A nanobody against an anti-anti-sigma factor

The starting design was a 115-residue nanobody set against a helical face of an anti-anti-sigma factor from the Bacteroidota/Chlorobiota group. Every structure and binding outcome described here was predicted, and none was measured.

Target sequence: MEFKTENIELNGQTFTSVILDDESPGLSKLSELKQIILEKLETGQKFIAIDLGSVSNMNSSGLGILISCLKSVKEFQGEFVLLNPCDKLRHIFQITKLDSVFNII

Starting nanobody, numbered sequentially along the chain: QVQLQESGGGLVQPGGSLRLSCAASGSTISLYELGWYRQPPGKQREWVATIFPRGSAVYADSVKGRFAISRDNAKNTVYLQMNDLKPEDTAVYYCNADRLFLESWGQGTQVTVSS

Co-folded model of the target and the binder:
Amino acid sequence: MEFKTENIELNGQTFTSVILDDESPGLSKLSELKQIILEKLETGQKFIAIDLGSVSNMNSSGLGILISCLKSVKEFQGEFVLLNPCDKLRHIFQITKLDSVFNII
Amino acid sequence: QVQLQESGGGLVQPGGSLRLSCAASGSTISLYELGWYRQPPGKQREWVATIFPRGSAVYADSVKGRFAISRDNAKNTVYLQMNDLKPEDTAVYYCNADRLFLESWGQGTQVTVSS
């Protein structure tokens, strides 16, 4: 399984954006996302974004995996950004207080 | 689920060395991110080091060059070699295993660096 990636500019810094092309990603897909992010961190790409533009829903397992990604990026002394969440997903981040944990654009 | 048990803590003089061990049971650790955290007296728990499944290791700035994390998947054990210990390293040290938001913690082992 492979994720589309692209370089994007955020506040003058180049980020590697990993596109989560799945409306309701399951645990298997999100596990693969985490592995791709670890591979990028291990090759020196420390400015990581996940594009959530295709995602309409995410359960607690999915939120946990996003937290795991943030933890790893921080341990590699990088920055982690979530891009383009829909209004429903933004609300989920608000009620779980993850909007104060993630950098969301 | 994995269970973790730390050992190797104790009292040591400044400049000394200790090696902490964390034995895992209930699951193999080969796919886990393994880490050490510490809680100094009266302070919040802080991250010390993580070793990833493929062997990359990352460290807090305060311990870089003095501490080394390693894993032995065959023995289901993670280690923290602590050299050039300072009074500021005094803390309860906790082992952590994490696989995709499934975290387990050990009970902690006390390290005291004092003359």
């Amino acid at each position: 399984m492979e994720f589309k990636t692209e370089n994007i500019e955020l506040n003058g810094q180049t980020f590697t954006s990993v596109i989560l092309d799945d409306e309701s990603p399951g645990l298997s897909k999100l596990s693969e996302l985490k592995q791709i992010i670890l591979e990028k961190l291990e090759t020196g790409q420390k400015f990581i974004a996940i594009d959530l533009g295709s995602v309409s829903n995410m359960n607690s397992s999915g939120l946990g995996i996003l937290i795991s990604c943030l933890k790893s990026v921080k341990e590699f002394q990088g920055e982690f950004v979530l891009l383009n969440p829909c209004d429903k997903l933004r609300h989920i981040f608000q009620i779980t207080k993850l909007d104060s944990v993630f950098n969301i654009i | 689920q994995v269970q973790l048990q730390e050992s190797g803590g104790g009292l040591v003089q400044p400049g000394g060395s200790l090696r902490l061990s964390c034995a895992a049971s209930g699951s193999t650790i080969s796919l886990y991110e393994l880490g050490w955290y510490r809680q100094p007296p009266g302070k919040q728990r802080e991250w010390v080091a993580t070793i990833f499944p493929r062997g990359s290791a990352v460290y807090a700035d305060s311990v870089k060059g003095r501490f080394a994390i390693s894993r032995d998947n065959a023995k289901n054990t993670v280690y923290l070699q602590m050299n050039d210990l300072k009074p500021e390293d005094t803390a309860v040290y906790y082992c952590n295993a994490d696989r995709l938001f499934l975290e387990s913690w050990g009970q902690g082992t006390q390290v005291t660096v004092s003359s």

Nanobody Glu33 in CDR1 formed a salt bridge with target Lys34, while Asp98 and Glu103 in CDR3 paired with target Lys71. Framework Trp47 and CDR2 Thr50 hydrogen-bonded to target Glu75, and Phe52 and Val58 of CDR2 rested against target Phe76. Each step edited the template, meaning the best nanobody so far.

Asp98→Asn + Phe101→Ser was predicted to bind far more weakly than the template. The edits removed the charge facing target Lys71 and the ring lying on target Gly64. No reliable binding position emerged, and either loss could have been responsible.

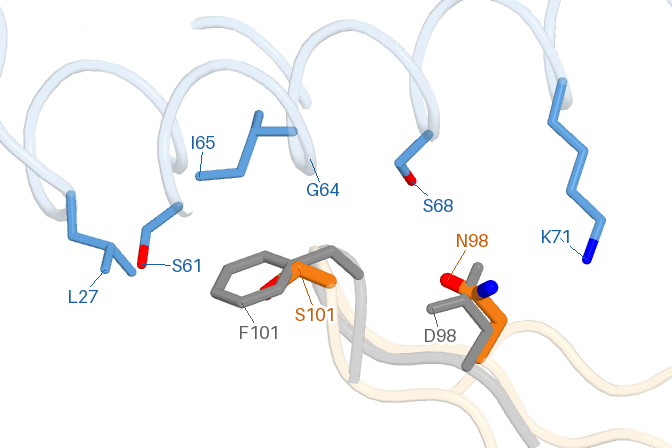
Asp98→Asn + Phe101→Ser near target Gly64 and Lys71, with old side chains in gray, new ones in orange and target residues in blue. Each close-up shows one of several predicted models, with close polar atoms joined by dashes; the text follows the consensus of the predictions, so the two can differ.

The Glu33→Val + Asn96→Gln + Phe101→Glu change seemed to hurt badly, leaving no dependable modelled complex. Valine could not replace the salt bridge to target Lys34, and glutamate put a charge where a ring had packed. Asn96, in CDR3, had only grazed target Lys71.

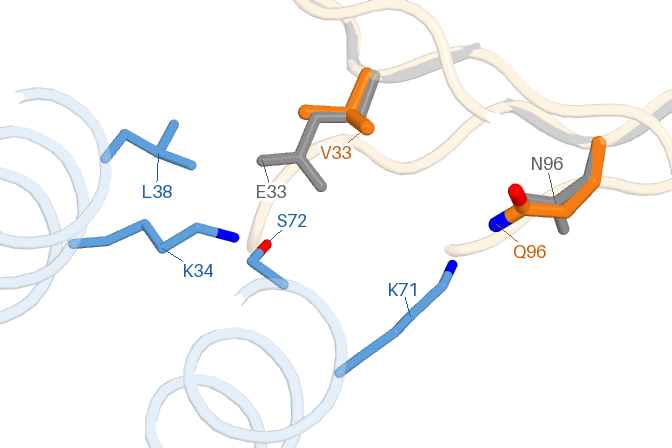
Glu33→Val and Asn96→Gln near target Lys34 and Lys71, overlaid on the template's pose.

The expected effect of Thr50→Arg + Asn96→Met + Asp98→Tyr + Phe101→Gln on affinity was strongly detrimental. A long cation replaced the small hydrogen-bond partner of target Glu75, and CDR3 again lost an acid and its phenylalanine. The variant could not be placed with confidence.

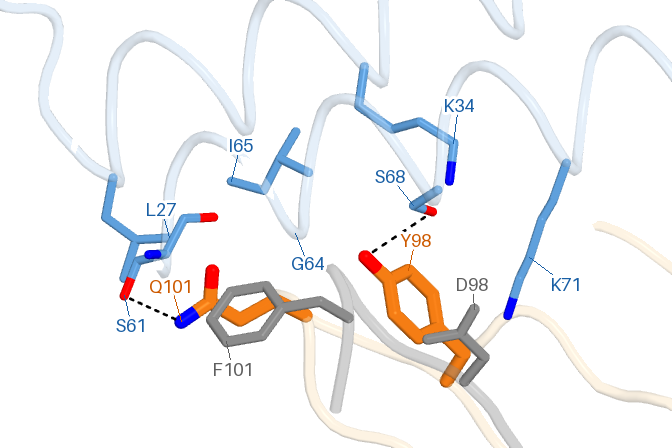
Asp98→Tyr and Phe101→Gln near target Gly64, Ser68 and Lys71.

With Phe52→Leu + Arg54→Ser + Leu100→Ile + Phe101→Ile, predicted binding was much weaker. Phe52 had covered target Leu38 and Phe76, Leu100 had leaned on target Lys34, and Arg54 of CDR2 had been peripheral. Keeping the packing residues hydrophobic did not preserve a clear pose, which suggested that shape mattered too.

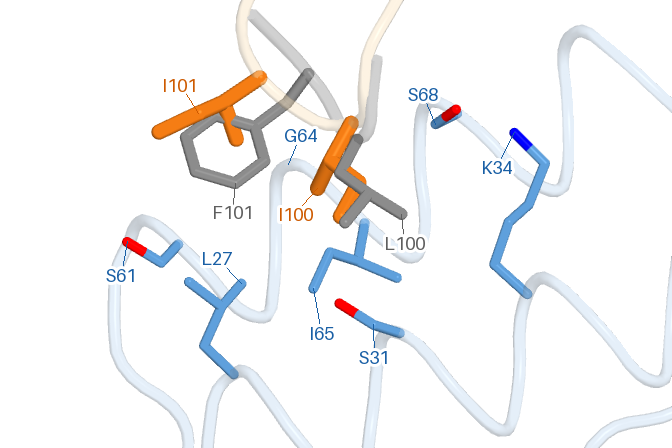
Leu100→Ile and Phe101→Ile near target Lys34, Gly64 and Ile65.

Phe52→Tyr + Asn96→Phe + Asp98→Glu + Phe101→Pro appeared to help predicted binding, and the variant became the template. Tyr52 kept the ring's packing and added hydrogen bonds to target Ser72 and Glu75, as its hydroxyl allows. The longer Glu98 reached target Ser68 while holding Lys71, and Pro101 lay on target Leu27 instead of Gly64. Phe96 remained marginal, and Glu33 gained the bridge to target Lys71 that Glu103 lost. No edit could be credited alone, but Phe101 was evidently replaceable.

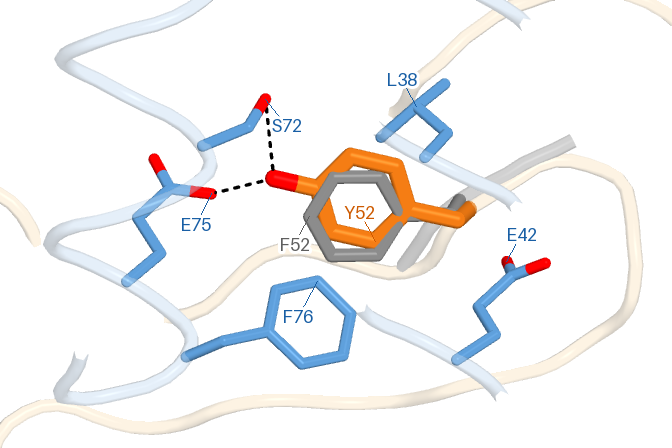
Phe52→Tyr among target Leu38, Ser72, Glu75 and Phe76.

For Glu33→Asn + Thr50→Ser, the computed effect on affinity was detrimental. Ser50 kept the hydrogen bond to target Glu75, but neutral Asn33 lost the salt bridges to target Lys34 and Lys71, and Tyr52 no longer packed on target Ser72. The missing charge was the likelier cause.

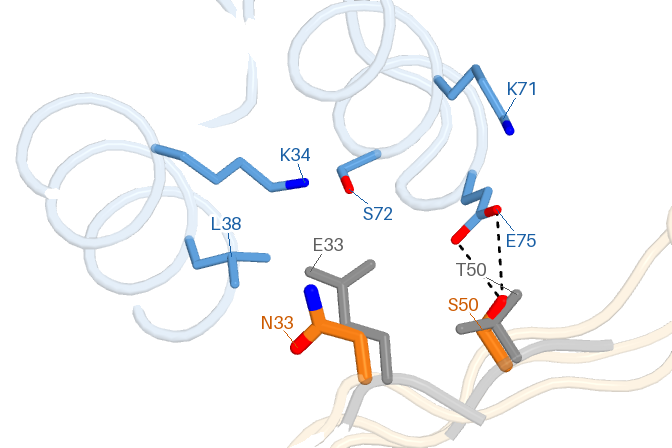
Glu33→Asn + Thr50→Ser near target Lys34, Lys71 and Glu75.

The Tyr52→Met + Val58→Phe variant was modelled as a far weaker binder, without a settled position. Methionine lacked the ring and hydroxyl that had engaged target Ser72 and Glu75, and phenylalanine may have been too bulky for valine's place against target Glu75 and Phe76.

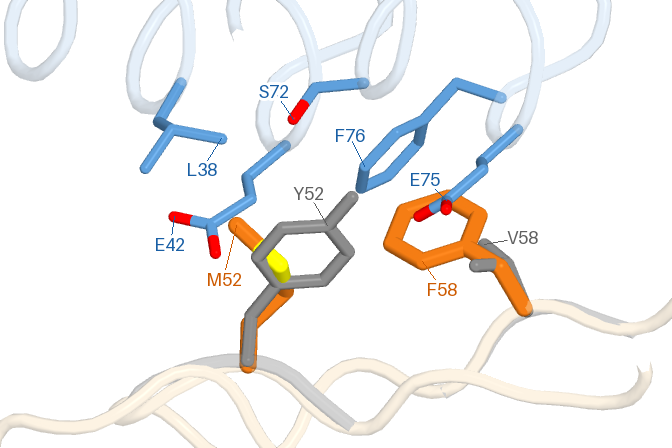
Tyr52→Met + Val58→Phe near target Glu75 and Phe76, overlaid on the template's pose.

Glu33→Arg + Tyr52→Asp + Arg54→Val + Phe96→Trp seemed very damaging to predicted binding. Arg33 would have faced the target's lysines and Asp52 its Glu75, both probably repulsive pairings. Val54 also gave up a salt bridge that Arg54 had by then formed with target Glu42. No credible complex resulted.

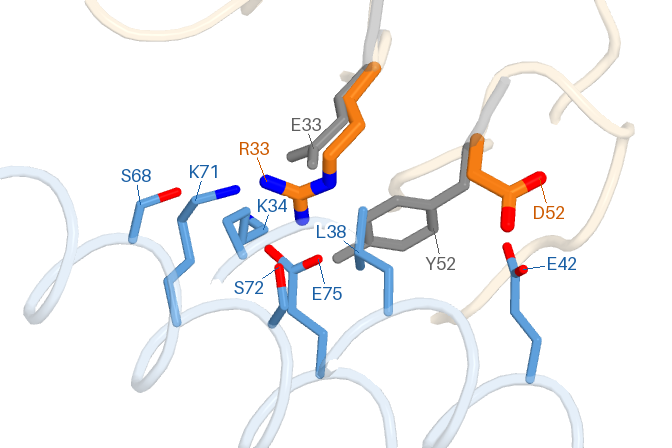
Glu33→Arg and Tyr52→Asp near target Lys34, Lys71 and Glu75, overlaid on the template's pose.

The expected effect of Arg54→Gly + Leu102→Arg + Glu103→Gln was beneficial, and these edits were carried forward. The salt bridge to target Glu42 gave way to backbone hydrogen bonds from Gly54 and Gly55, suitable partners for a carboxylate. Positions 102 and 103 in CDR3 had no lasting target contact before or after, although an indirect contribution remained possible.

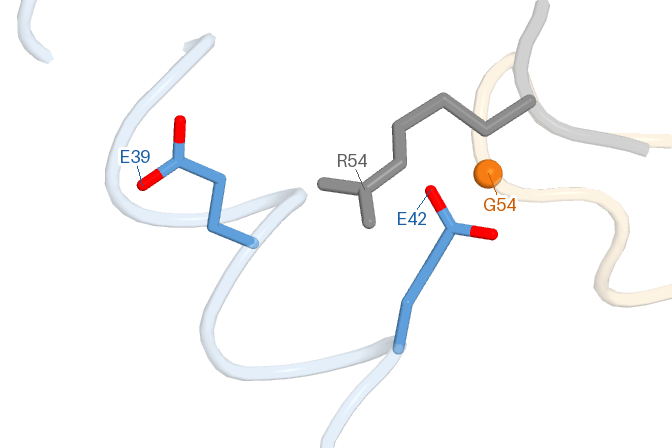
Arg54→Gly beside target Glu39 and Glu42.

Glu33→Phe + Tyr52→Phe + Gly54→Arg + Glu98→Asp gave far weaker predicted binding and no trustworthy pose. Three edits restored starting residues, removing the Tyr52 hydroxyl and shortening the acid that now bridged target Lys34 and Lys71. Phe33 removed the other acid serving those lysines.

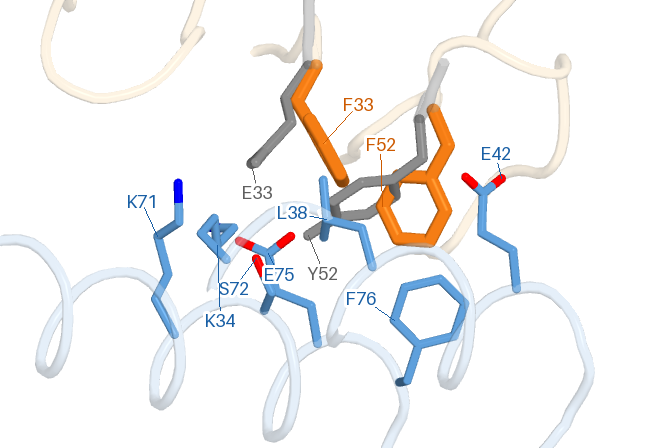
Glu33→Phe and Tyr52→Phe near target Lys34, Lys71 and Ser72, overlaid on the template's pose.

The Gly54→Glu + Pro101→Asn change appeared to hurt severely, as the model could not settle on a complex. Glu54 would have brought an acid close to target Glu42, while Asn101 replaced a rigid, nonpolar contact with target Leu27. Repulsion and a looser CDR3 were both plausible causes.

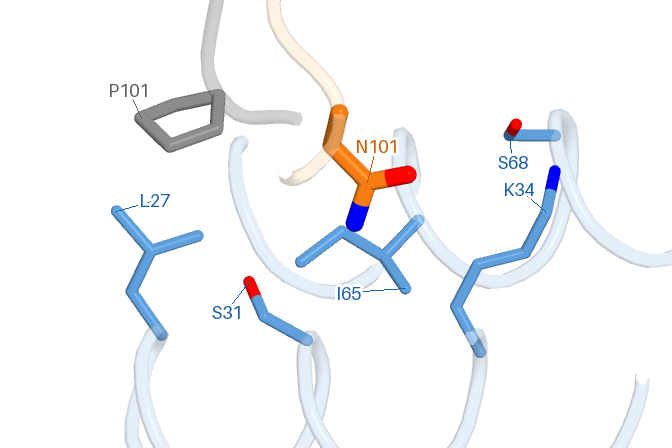
Pro101→Asn near target Leu27 and Ile65, overlaid on the template's pose.

Pro53→Ile + Ser56→Ala + Glu98→Asp + Leu100→Ile had a strongly detrimental predicted effect, with the placement left uncertain. In CDR2, Pro53 had made little contact, but Ala56 lacked the hydroxyl with which Ser56 had bonded to target Glu42. The shorter acid and the branched isoleucine may also have fitted poorly near target Ser68 and Ile65.

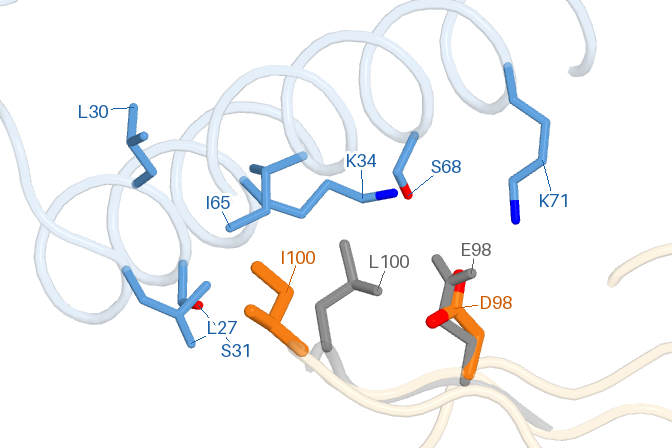
Glu98→Asp and Leu100→Ile near target Ile65, Ser68 and Lys71, overlaid on the template's pose.

The Leu31→Gly + Ala57→Ile variant was predicted to bind more strongly and became the template. Neither position, in CDR1 and CDR2 respectively, touched the target steadily before or after. Elsewhere, Pro53 gained packing on target Leu38 and Leu100 on target Ser31, but Glu98 lost target Lys71, Pro101 left target Leu27, and Glu33 approached the like-charged target Glu75. These mixed shifts did not explain the gain.

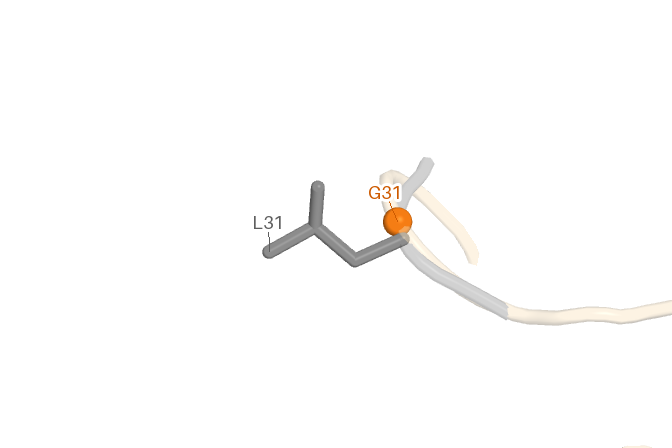
Leu31→Gly, with no target residue close enough to be drawn.

Tyr52→Leu + Val58→Met + Glu98→Tyr + Leu100→Asp seemed to harm predicted binding greatly, and no convincing arrangement was found. The edits removed the Tyr52 hydrogen bonds and the Glu98 bridge to target Lys34, lengthened the side chain on target Phe76, and placed a charge where leucine had packed on target Ile65.

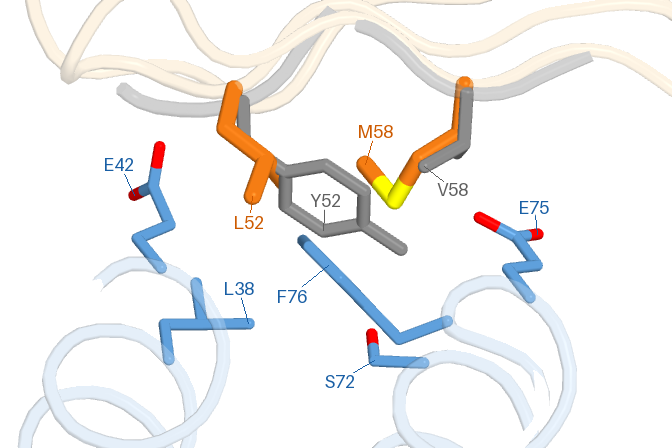
Tyr52→Leu and Val58→Met near target Leu38, Glu75 and Phe76, overlaid on the template's pose.

For Gly54→Arg + Arg102→Leu, essentially no effect on affinity was expected, and the template was retained. Arg54 kept the backbone hydrogen bond to target Glu42 and added a salt bridge to target Glu39, while position 102 stayed out of contact. The backbone bond therefore did not require glycine.

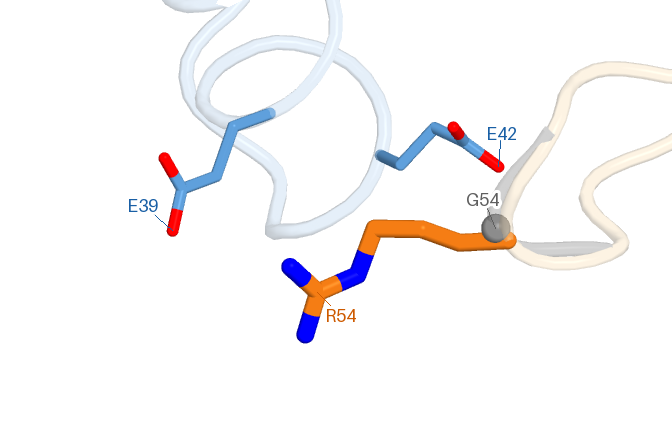
Gly54→Arg beside target Glu39 and Glu42.

With Glu33→Ser + Tyr52→Phe + Gly54→Arg + Glu98→Asp, the nanobody was computed to bind far more weakly and had no reliable pose. Since Arg54 had just been tolerated, the likelier causes were the lost charge at 33, the missing hydroxyl at 52 and the shorter reach from 98 toward target Lys34 and Ser68.

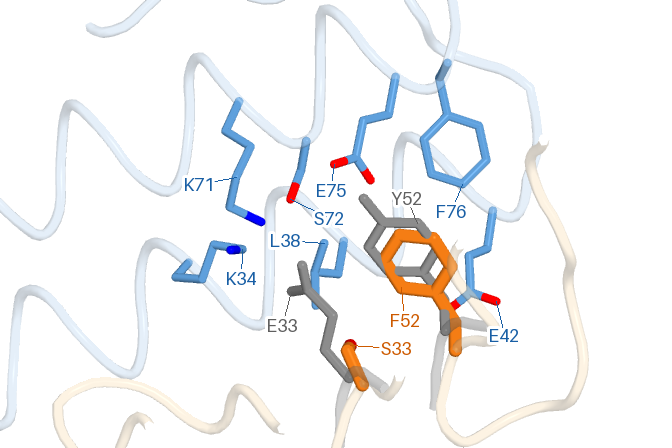
Glu33→Ser and Tyr52→Phe near target Lys34, Lys71 and Ser72, overlaid on the template's pose.

The best design overall was the template established by Leu31→Gly + Ala57→Ile, which also carried Phe52→Tyr + Arg54→Gly + Asn96→Phe + Asp98→Glu + Phe101→Pro + Leu102→Arg + Glu103→Gln. Its interface was modelled with confidence, and it was predicted to bind far better than the starting design.

Final nanobody: QVQLQESGGGLVQPGGSLRLSCAASGSTISGYELGWYRQPPGKQREWVATIYPGGSIVYADSVKGRFAISRDNAKNTVYLQMNDLKPEDTAVYYCFAERLPRQSWGQGTQVTVSS

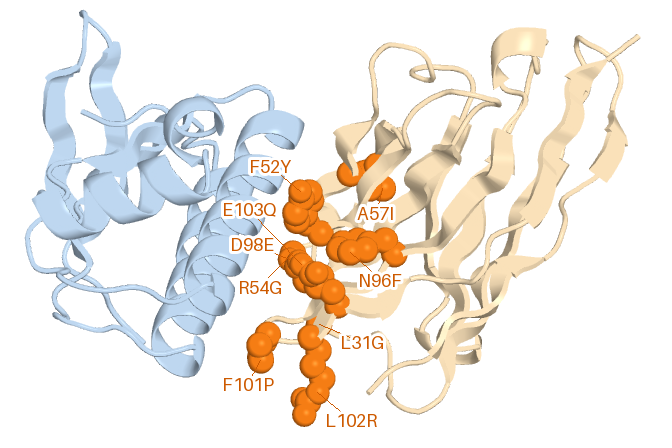
The final complex, with the target in pale blue, the nanobody in pale orange and side chains that differ from the start as orange spheres.

Taken together, the predictions favored acids facing target Lys34 and Lys71, supplied by nanobody Glu33 and by Glu98, which also reached target Ser68. They favored tyrosine at 52, with a ring to cover target Leu38 and Phe76 and a hydroxyl to bond with target Ser72 and Glu75. Trp47, Thr50 and a compact Val58 surrounded target Glu75, while the backbone of positions 54 to 56 and the Ser56 hydroxyl held target Glu42, with glycine or arginine acceptable at 54. In CDR3, the preferred designs kept Leu100 against target Ile65, followed by proline. The predictions argued against removing or reversing the charge at 33, losing the acid at 98 or the ring at 52, and placing acids at 54 or 100. Because every step combined edits, these preferences remained inferences about individual positions.